Interviewer: The target is a fimbrial operon regulator from Xenorhabdus, possibly just one domain of it. The site is mostly helical, with some loop residues, and the binder is an antibody Fv.

Target: MNKNLSIAIGNRIRMRRRVLKLSMLSLSKSIGVSQPQLLRCEKGVRQISAAQLFRIAIVLDTPLEWFFTDCFLYFGDVAIPKKTIKNECMH

Starting binder: VH: QVQLVQSGAEVKKPGSSVKVSCKASGGSLFNSGVSWVRQAPGQGLEWMGGINPLLDTINYAQKFQGRVTITADESTSTAYMELSSLRSEDTAVYYCARKQPGTRALAFWGQGTLVTVSS VL: DIQMTQSPSSLSASVGDRVTITCRASQSIDIFLNWYQQKPGKAPKLLIYAAYFLQSGVPSRFSGSGSGTDFTLTISSLQPEDFATYYCQQTIDTPSTFGQGTKVEIK

Co-folded model of the target and the binder:
Amino acid sequence: MNKNLSIAIGNRIRMRRRVLKLSMLSLSKSIGVSQPQLLRCEKGVRQISAAQLFRIAIVLDTPLEWFFTDCFLYFGDVAIPKKTIKNECMH
Amino acid sequence: QVQLVQSGAEVKKPGSSVKVSCKASGGSLFNSGVSWVRQAPGQGLEWMGGINPLLDTINYAQKFQGRVTITADESTSTAYMELSSLRSEDTAVYYCARKQPGTRALAFWGQGTLVTVSS
Amino acid sequence: DIQMTQSPSSLSASVGDRVTITCRASQSIDIFLNWYQQKPGKAPKLLIYAAYFLQSGVPSRFSGSGSGTDFTLTISSLQPEDFATYYCQQTIDTPSTFGQGTKVEIK
Repeated sequence: MNKNLSIAIGNRIRMRRRVLKLSMLSLSKSIGVSQPQLLRCEKGVRQISAAQLFRIAIVLDTPLEWFFTDCFLYFGDVAIPKKTIKNECMH
Repeated sequence: QVQLVQSGAEVKKPGSSVKVSCKASGGSLFNSGVSWVRQAPGQGLEWMGGINPLLDTINYAQKFQGRVTITADESTSTAYMELSSLRSEDTAVYYCARKQPGTRALAFWGQGTLVTVSS
Repeated sequence: DIQMTQSPSSLSASVGDRVTITCRASQSIDIFLNWYQQKPGKAPKLLIYAAYFLQSGVPSRFSGSGSGTDFTLTISSLQPEDFATYYCQQTIDTPSTFGQGTKVEIK
């Protein structure tokens, strides 16, 4: 389950970065990670912290919730109210 | 509260330059980009250019390339747009606008600065 | 440059009507489409960003849909304060470009 979520989020990061024509170098520099670390995040091999995903969303000019769009495929009918779900990076 | 306050209206002669300021009142431009958008009387909105300090980029619409310069002074939380070689067609209201972080949408707008170019 | 074409250029409607405004891009802009409302003598106000995300403080009667080239702004039940000009804007590519505007007038 967590591996599938990491793959889904990572794919969305790569999709957005490519649509915006940003290089791996540019994005990794902007969020303070190495290019190999970013590559592993995009492939879902490395988990992304909530703080890192927030920074990625800011740099990619994309609403944070967009990166989770494909994650719902793996949870089915999870009983979590949409309006009361807080962002994972904010406690 | 964060507000964008622009410099006052200006009347200019053809061939001169104008520099419009945009100050973030009660906040900073540091983590947010700024764009400049103009609107000729009775017409639509026209994007001129913008600065994104997170990506350290400045982009200009090709129509204004060579005539427009956008700068920002972080210490005063003020952005500037300078348009040179003014023509009568440059008569417009000039807006500064700040994007909402995490989007490319202009969520915060200054009050506008009327620049009139006439003989 | 990416051209943005709005339809209609103007419309007349009554309070309570459902209003639909469309915006077509000359090439795919993914979801990088924003909607703004502008009243005379005022700066534009952001309504919708990223095609379908509602800006904070904007009434839920406003909604956006679409991706790629065809986008729609819908006002489910028009209110007196909604008579204004509406603009779409693409932000995927430089220069960013706006539609020509749609004026919504009282019938």

Designer: Every structure and outcome here is a computed prediction, not a measurement. Numbering is sequential along each chain. Binder residues are labelled heavy or light; all others are the target's. Each trial is compared with the best design so far, the parent.

Interviewer: The first trial is light F53K/I92Y. Light Phe53 rests on target Pro63 and Glu65, and light Ile92 on Val19. What happens?

Designer: The pair is predicted to be beneficial and becomes the parent. Light Lys53 forms a salt bridge with Glu65, while light Tyr92 keeps Val19 and adds a backbone hydrogen bond to Arg16. Either could help, but the pose also shifts: heavy Leu55 reaches Val59, while heavy Arg104 and light Asp30 lose salt bridges.

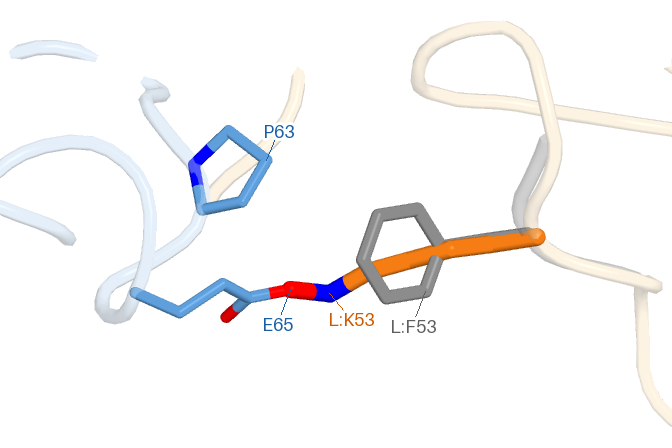
Light F53K near target Pro63 and Glu65, with the old side chain gray, the new orange and the target's residues blue. In every panel, a dashed line is a polar contact in that particular model; only those that persist from model to model count as bonds in the text.

Interviewer: What about heavy K99Y/T103H? Heavy Lys99 salt-bridges Asp61, and heavy Thr103 only grazes Asp61 and Thr62.

Designer: That variant is far less likely to bind, by the model. It has no reliable placement, so contacts cannot explain why.

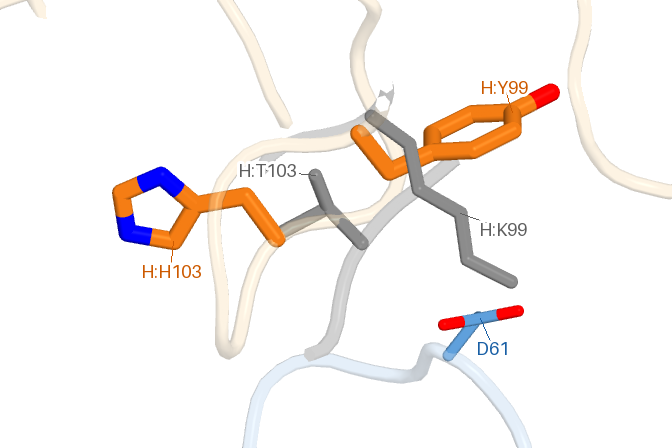
Heavy K99Y/T103H overlaid on the parent's pose, beside target Asp61.

Interviewer: And heavy T103S alone, trimming that same threonine?

Designer: It is predicted to be neutral, so the parent stays. Serine brushes the same residues, suggesting the methyl group contributes little.

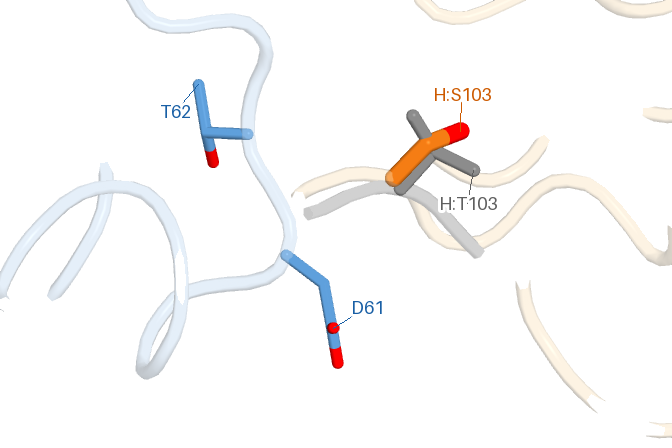
Heavy T103S beside target Asp61 and Thr62.

Interviewer: Next is light D30I/T91Y. Light Asp30 lies against Trp66 and hydrogen-bonds to it; light Thr91 has a backbone hydrogen bond to Arg16.

Designer: Together they are predicted to be deleterious. The Arg16 bond survives, but light Ile30 merely skims Trp66 and Glu88. Losing the polar contact may matter, though the edits aren't separated.

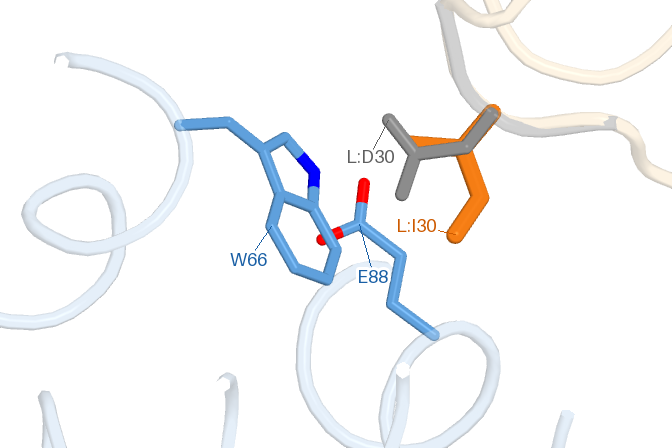
Light D30I with target Trp66 and Glu88.

Interviewer: How about light F32W/Y92D? Light Phe32 sits against Arg16, Thr62 and Trp66, while light Tyr92 contacts Arg16 and Val19.

Designer: This is predicted to be severely damaging, and no dependable pose emerges. Tryptophan might be too bulky, or aspartate too polar beside Val19, but both are guesses.

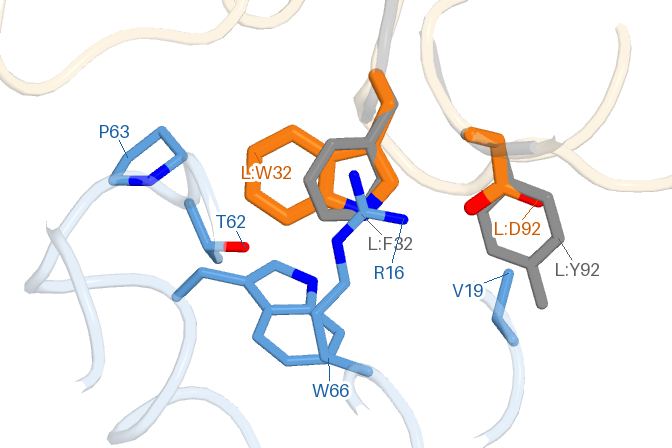
Light F32W/Y92D overlaid on the parent's pose, near target Arg16, Val19 and Trp66.

Interviewer: Heavy N52K/T103S combines the earlier serine edit with a change at heavy Asn52, which scarcely reaches Val59 and Asp61.

Designer: By the model, this design is more likely to bind, and both edits carry forward. Heavy Lys52 salt-bridges Asp61 and hydrogen-bonds to the Val59 backbone, while heavy Arg104 gains contacts with Leu20 and the Asp61 backbone. Since the serine alone is neutral, lysine's reach and charge probably deserve the credit.

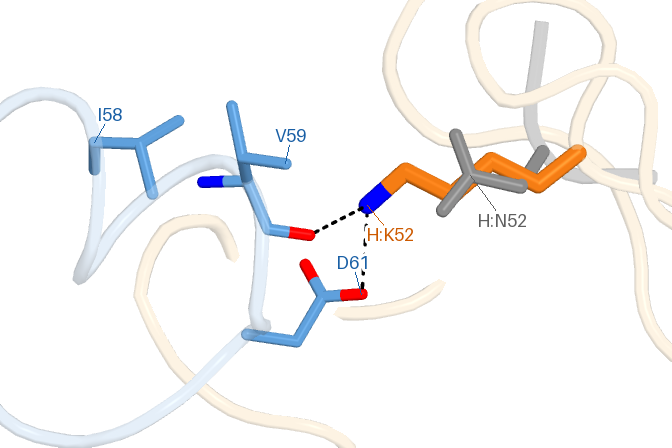
Heavy N52K with target Ile58, Val59 and Asp61.

Interviewer: Light Tyr52 has a glancing contact with Glu65. What does light Y52S do?

Designer: It is predicted to be tolerated, without gain, and isn't kept. Serine makes no lasting contact, so the ring seems dispensable.

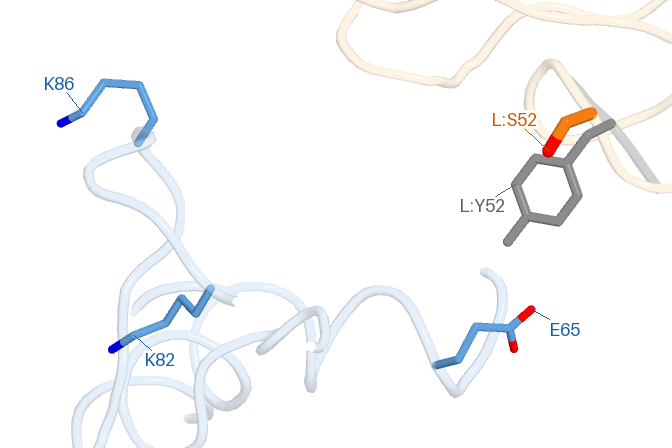
Light Y52S with target Glu65, Lys82 and Lys86.

Interviewer: And light Y92F, taking the hydroxyl off the tyrosine at Arg16 and Val19?

Designer: That edit is predicted to be neutral, leaving the parent unchanged. The backbone bond and Val19 packing persist, and apparently neither needs the hydroxyl.

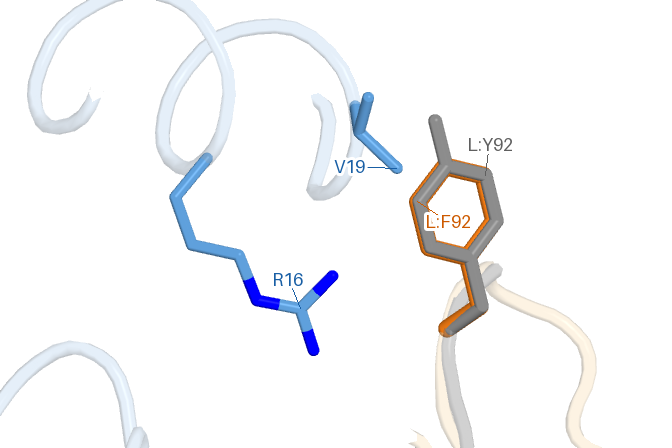
Light Y92F beside target Arg16 and Val19.

Interviewer: Light Asp30 now salt-bridges Arg12 as well as engaging Trp66. What about light D30L?

Designer: The model makes it much less likely to bind. Leucine still leans on Trp66 but loses the hydrogen bond and salt bridge, so the carboxylate probably matters more than the packing.

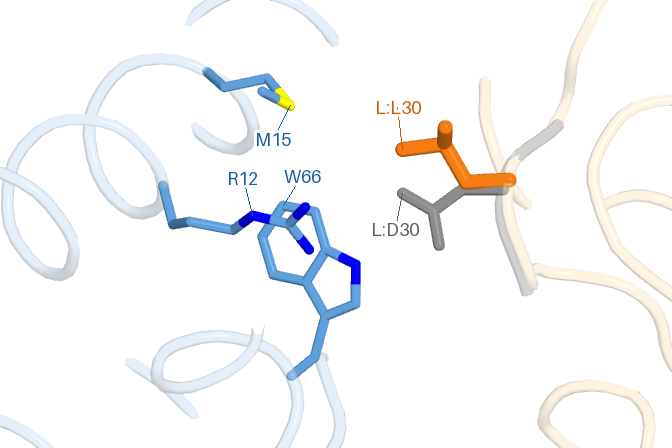
Light D30L among target Arg12, Met15 and Trp66.

Interviewer: Take heavy V34I with light D93N. Heavy Val34 has no stable target contact; light Asp93 touches Val19 and salt-bridges Lys21.

Designer: The combination is predicted to be advantageous and becomes the parent. Yet heavy Ile34 stays off the target, and light Asn93 only grazes Val19 and Leu20, without the salt bridge. The contacts don't explain this gain.

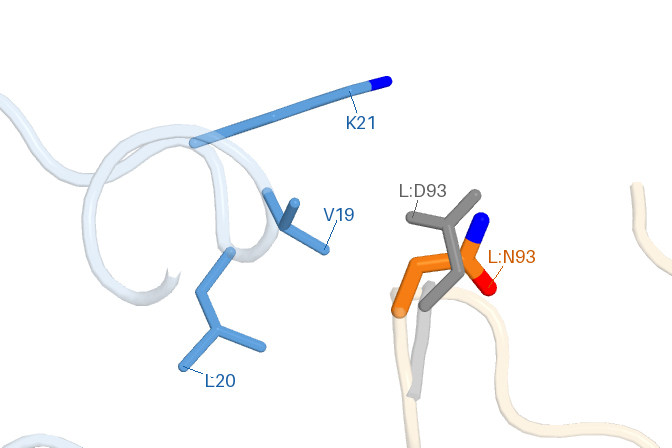
Light D93N near target Val19, Leu20 and Lys21.

Interviewer: What of heavy K52Q with light I31L? Heavy Lys52 engages Asp61 and the backbones of Ile58 and Val59; light Ile31 rests on Trp66.

Designer: They are predicted to be strongly deleterious. Light Leu31 retains Trp66, but heavy Gln52 offers just a hydrogen bond to Asp61. The lost charge and backbone bonds are plausible causes, though neither edit is isolated.

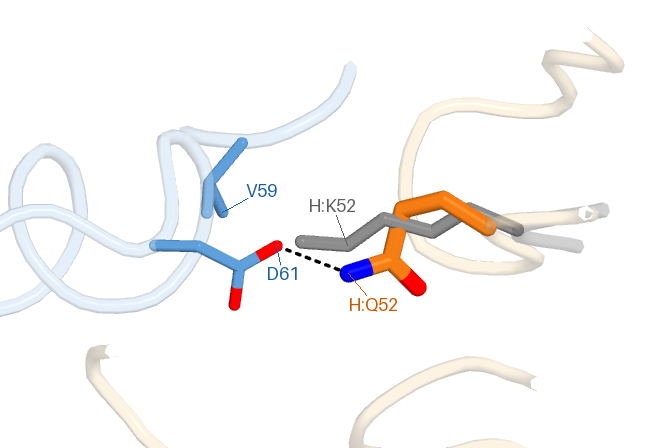
Heavy K52Q beside target Val59 and Asp61.

Interviewer: Suppose light I31L comes with heavy G102Y instead. Heavy Gly102 hydrogen-bonds to Thr62, backbone to backbone.

Designer: The result is less likely to bind, by the model. Heavy Tyr102 reaches Phe54 and Ile58 but loses that bond, while light Leu31 keeps Trp66. A large side chain may sit poorly where backbones approach closely, though the leucine could contribute.

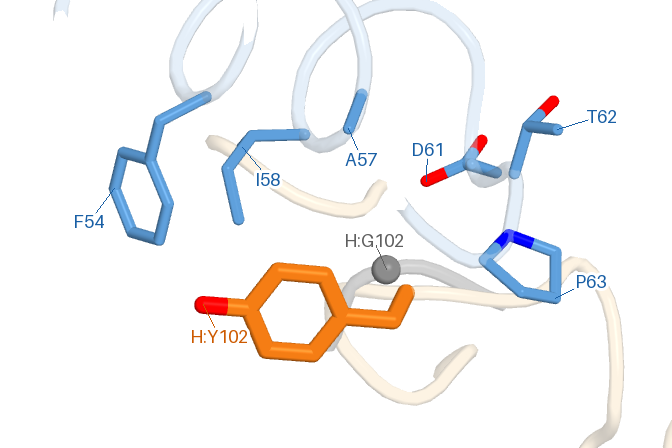
Heavy G102Y near target Phe54, Ile58 and Thr62.

Interviewer: Now heavy R104K with light Y92F. Heavy Arg104 contacts Leu20 and Asp61, close to the similarly charged Arg16; light Tyr92 meets Arg16 and Val19.

Designer: These are predicted to be neutral together, and the parent stands. Heavy Lys104 keeps the packing and salt-bridges Asp61, and light Phe92 preserves its contacts. Either long, basic side chain seems to serve at heavy 104.

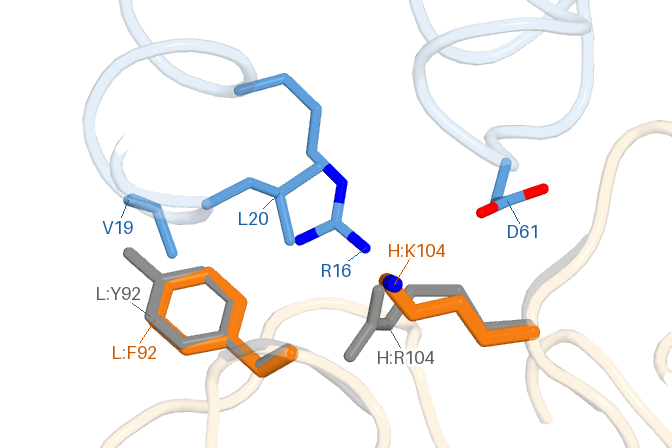
Heavy R104K and light Y92F with target Arg16, Val19, Leu20 and Asp61.

Interviewer: How does heavy T57L with light F32V fare? Heavy Thr57 hardly contacts Leu22, while light Phe32 lies against Arg16, Thr62 and Trp66.

Designer: It is predicted to be highly damaging, with no trustworthy pose to inspect. Valine may be too small to replace the ring. Given the tryptophan variant, phenylalanine's size may suit this spot, but both trials include another edit.

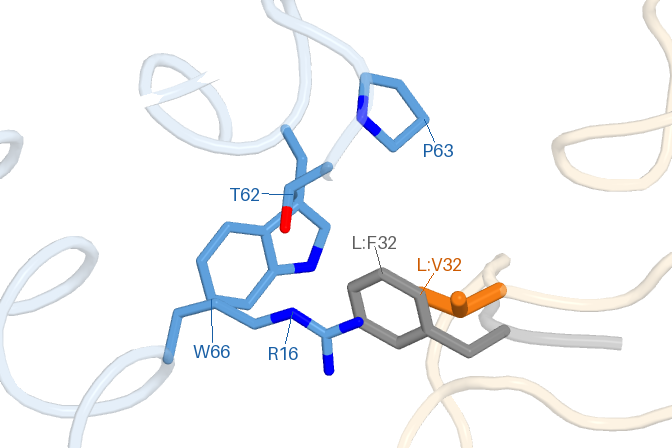
Light F32V among target Arg16, Thr62, Pro63 and Trp66.

Interviewer: And heavy G102Y with light Y92L, changing the glycine at Thr62 and the tyrosine at Arg16 and Val19?

Designer: That pairing is predicted to be deleterious. Light Leu92 holds both contacts, and heavy Tyr102 meets Phe54 and Ile58 while keeping the Thr62 bond. A lost bond therefore cannot explain both glycine trials, and the cause remains unclear.

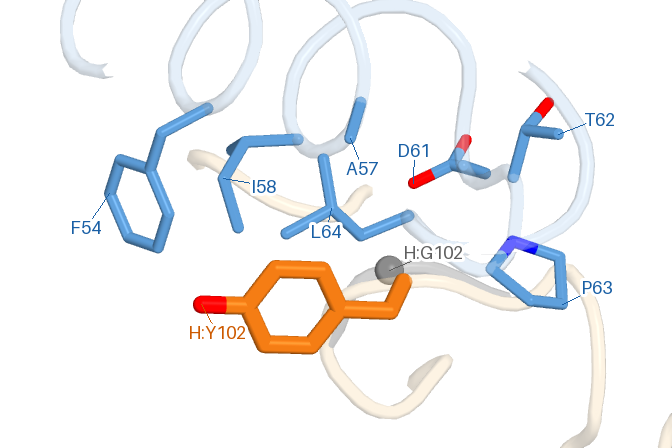
Heavy G102Y with target Phe54, Ile58, Thr62 and Leu64.

Interviewer: Heavy Lys99 presses on Asp61 and forms a salt bridge with it. What does heavy K99H do?

Designer: It is predicted to be beneficial and is kept. Histidine makes no persistent target contact, but heavy Arg104 trades its backbone bond with Asp61 for a salt bridge and no longer crowds Arg16. Removing one positive charge may let its neighbour settle better.

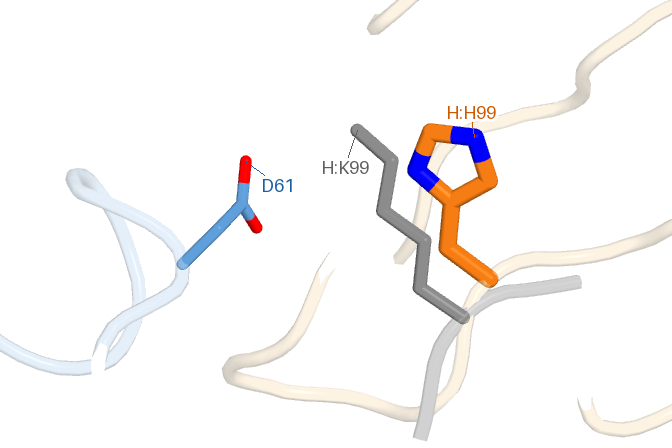
Heavy K99H beside target Asp61.

Interviewer: What about heavy S103F/R104V? Heavy Ser103 brushes Asp61; heavy Arg104 has that salt bridge and lies along Leu20.

Designer: These edits are predicted to be damaging. Heavy Phe103 only skims the target, and heavy Val104 touches Asp61 but loses Leu20 and the salt bridge. Lost length and charge may be responsible, though the phenylalanine cannot be excluded.

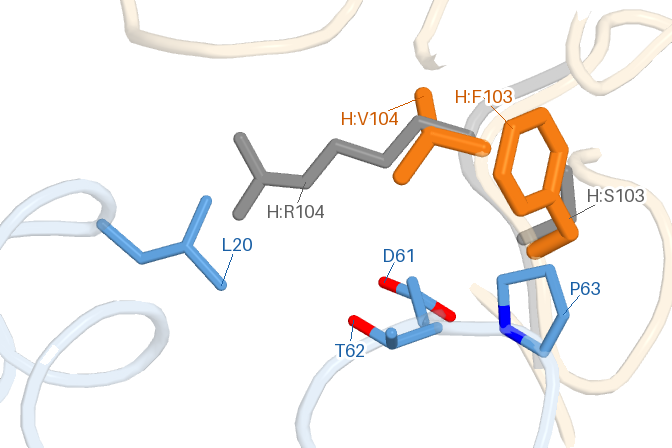
Heavy S103F/R104V near target Leu20, Asp61, Thr62 and Pro63.

Interviewer: Which design is best overall?

Designer: The one carrying heavy V34I/N52K/K99H/T103S and light F53K/I92Y/D93N. By the model, it is far more likely to bind than the start, and its interface is confidently predicted.

Its sequence: VH: QVQLVQSGAEVKKPGSSVKVSCKASGGSLFNSGISWVRQAPGQGLEWMGGIKPLLDTINYAQKFQGRVTITADESTSTAYMELSSLRSEDTAVYYCARHQPGSRALAFWGQGTLVTVSS VL: DIQMTQSPSSLSASVGDRVTITCRASQSIDIFLNWYQQKPGKAPKLLIYAAYKLQSGVPSRFSGSGSGTDFTLTISSLQPEDFATYYCQQTYNTPSTFGQGTKVEIK

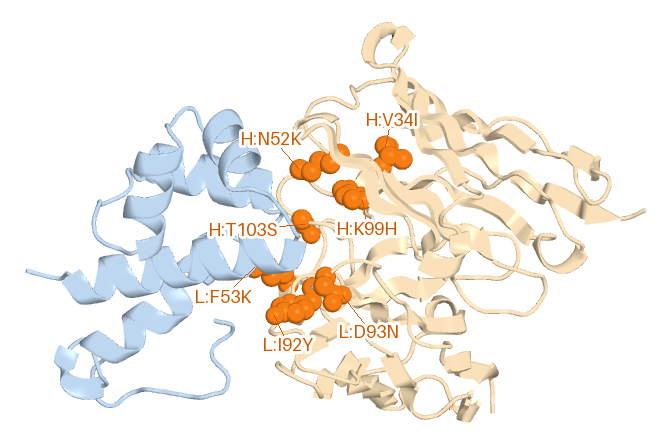
The whole final complex, with the target pale blue, the binder pale orange and side chains that differ from the start as orange spheres.

Interviewer: So what does this target want from a binder?

Designer: The predictions favor long, basic side chains at heavy 52 and 104 around target Asp61, and lysine at light 53 facing Glu65. Around Trp66 they favor aspartate at light 30 for hydrogen bonding, with light Ile31 and Phe32 supplying packing. Tyrosine or phenylalanine at light 92 covers Val19, while backbone bonds from light 91 and 92 hold Arg16. Heavy Leu55 covers Leu22 and Val59, and heavy Gly102 pairs with the Thr62 backbone.

The clearest thing to avoid is a hydrophobic replacement for light Asp30. Paired edits also argue, less directly, against resizing light Phe32, enlarging heavy Gly102 or removing the charge at heavy 52 or 104. Still, not every salt bridge needs keeping: those at heavy 99 and light 93 disappear in designs the predictions prefer.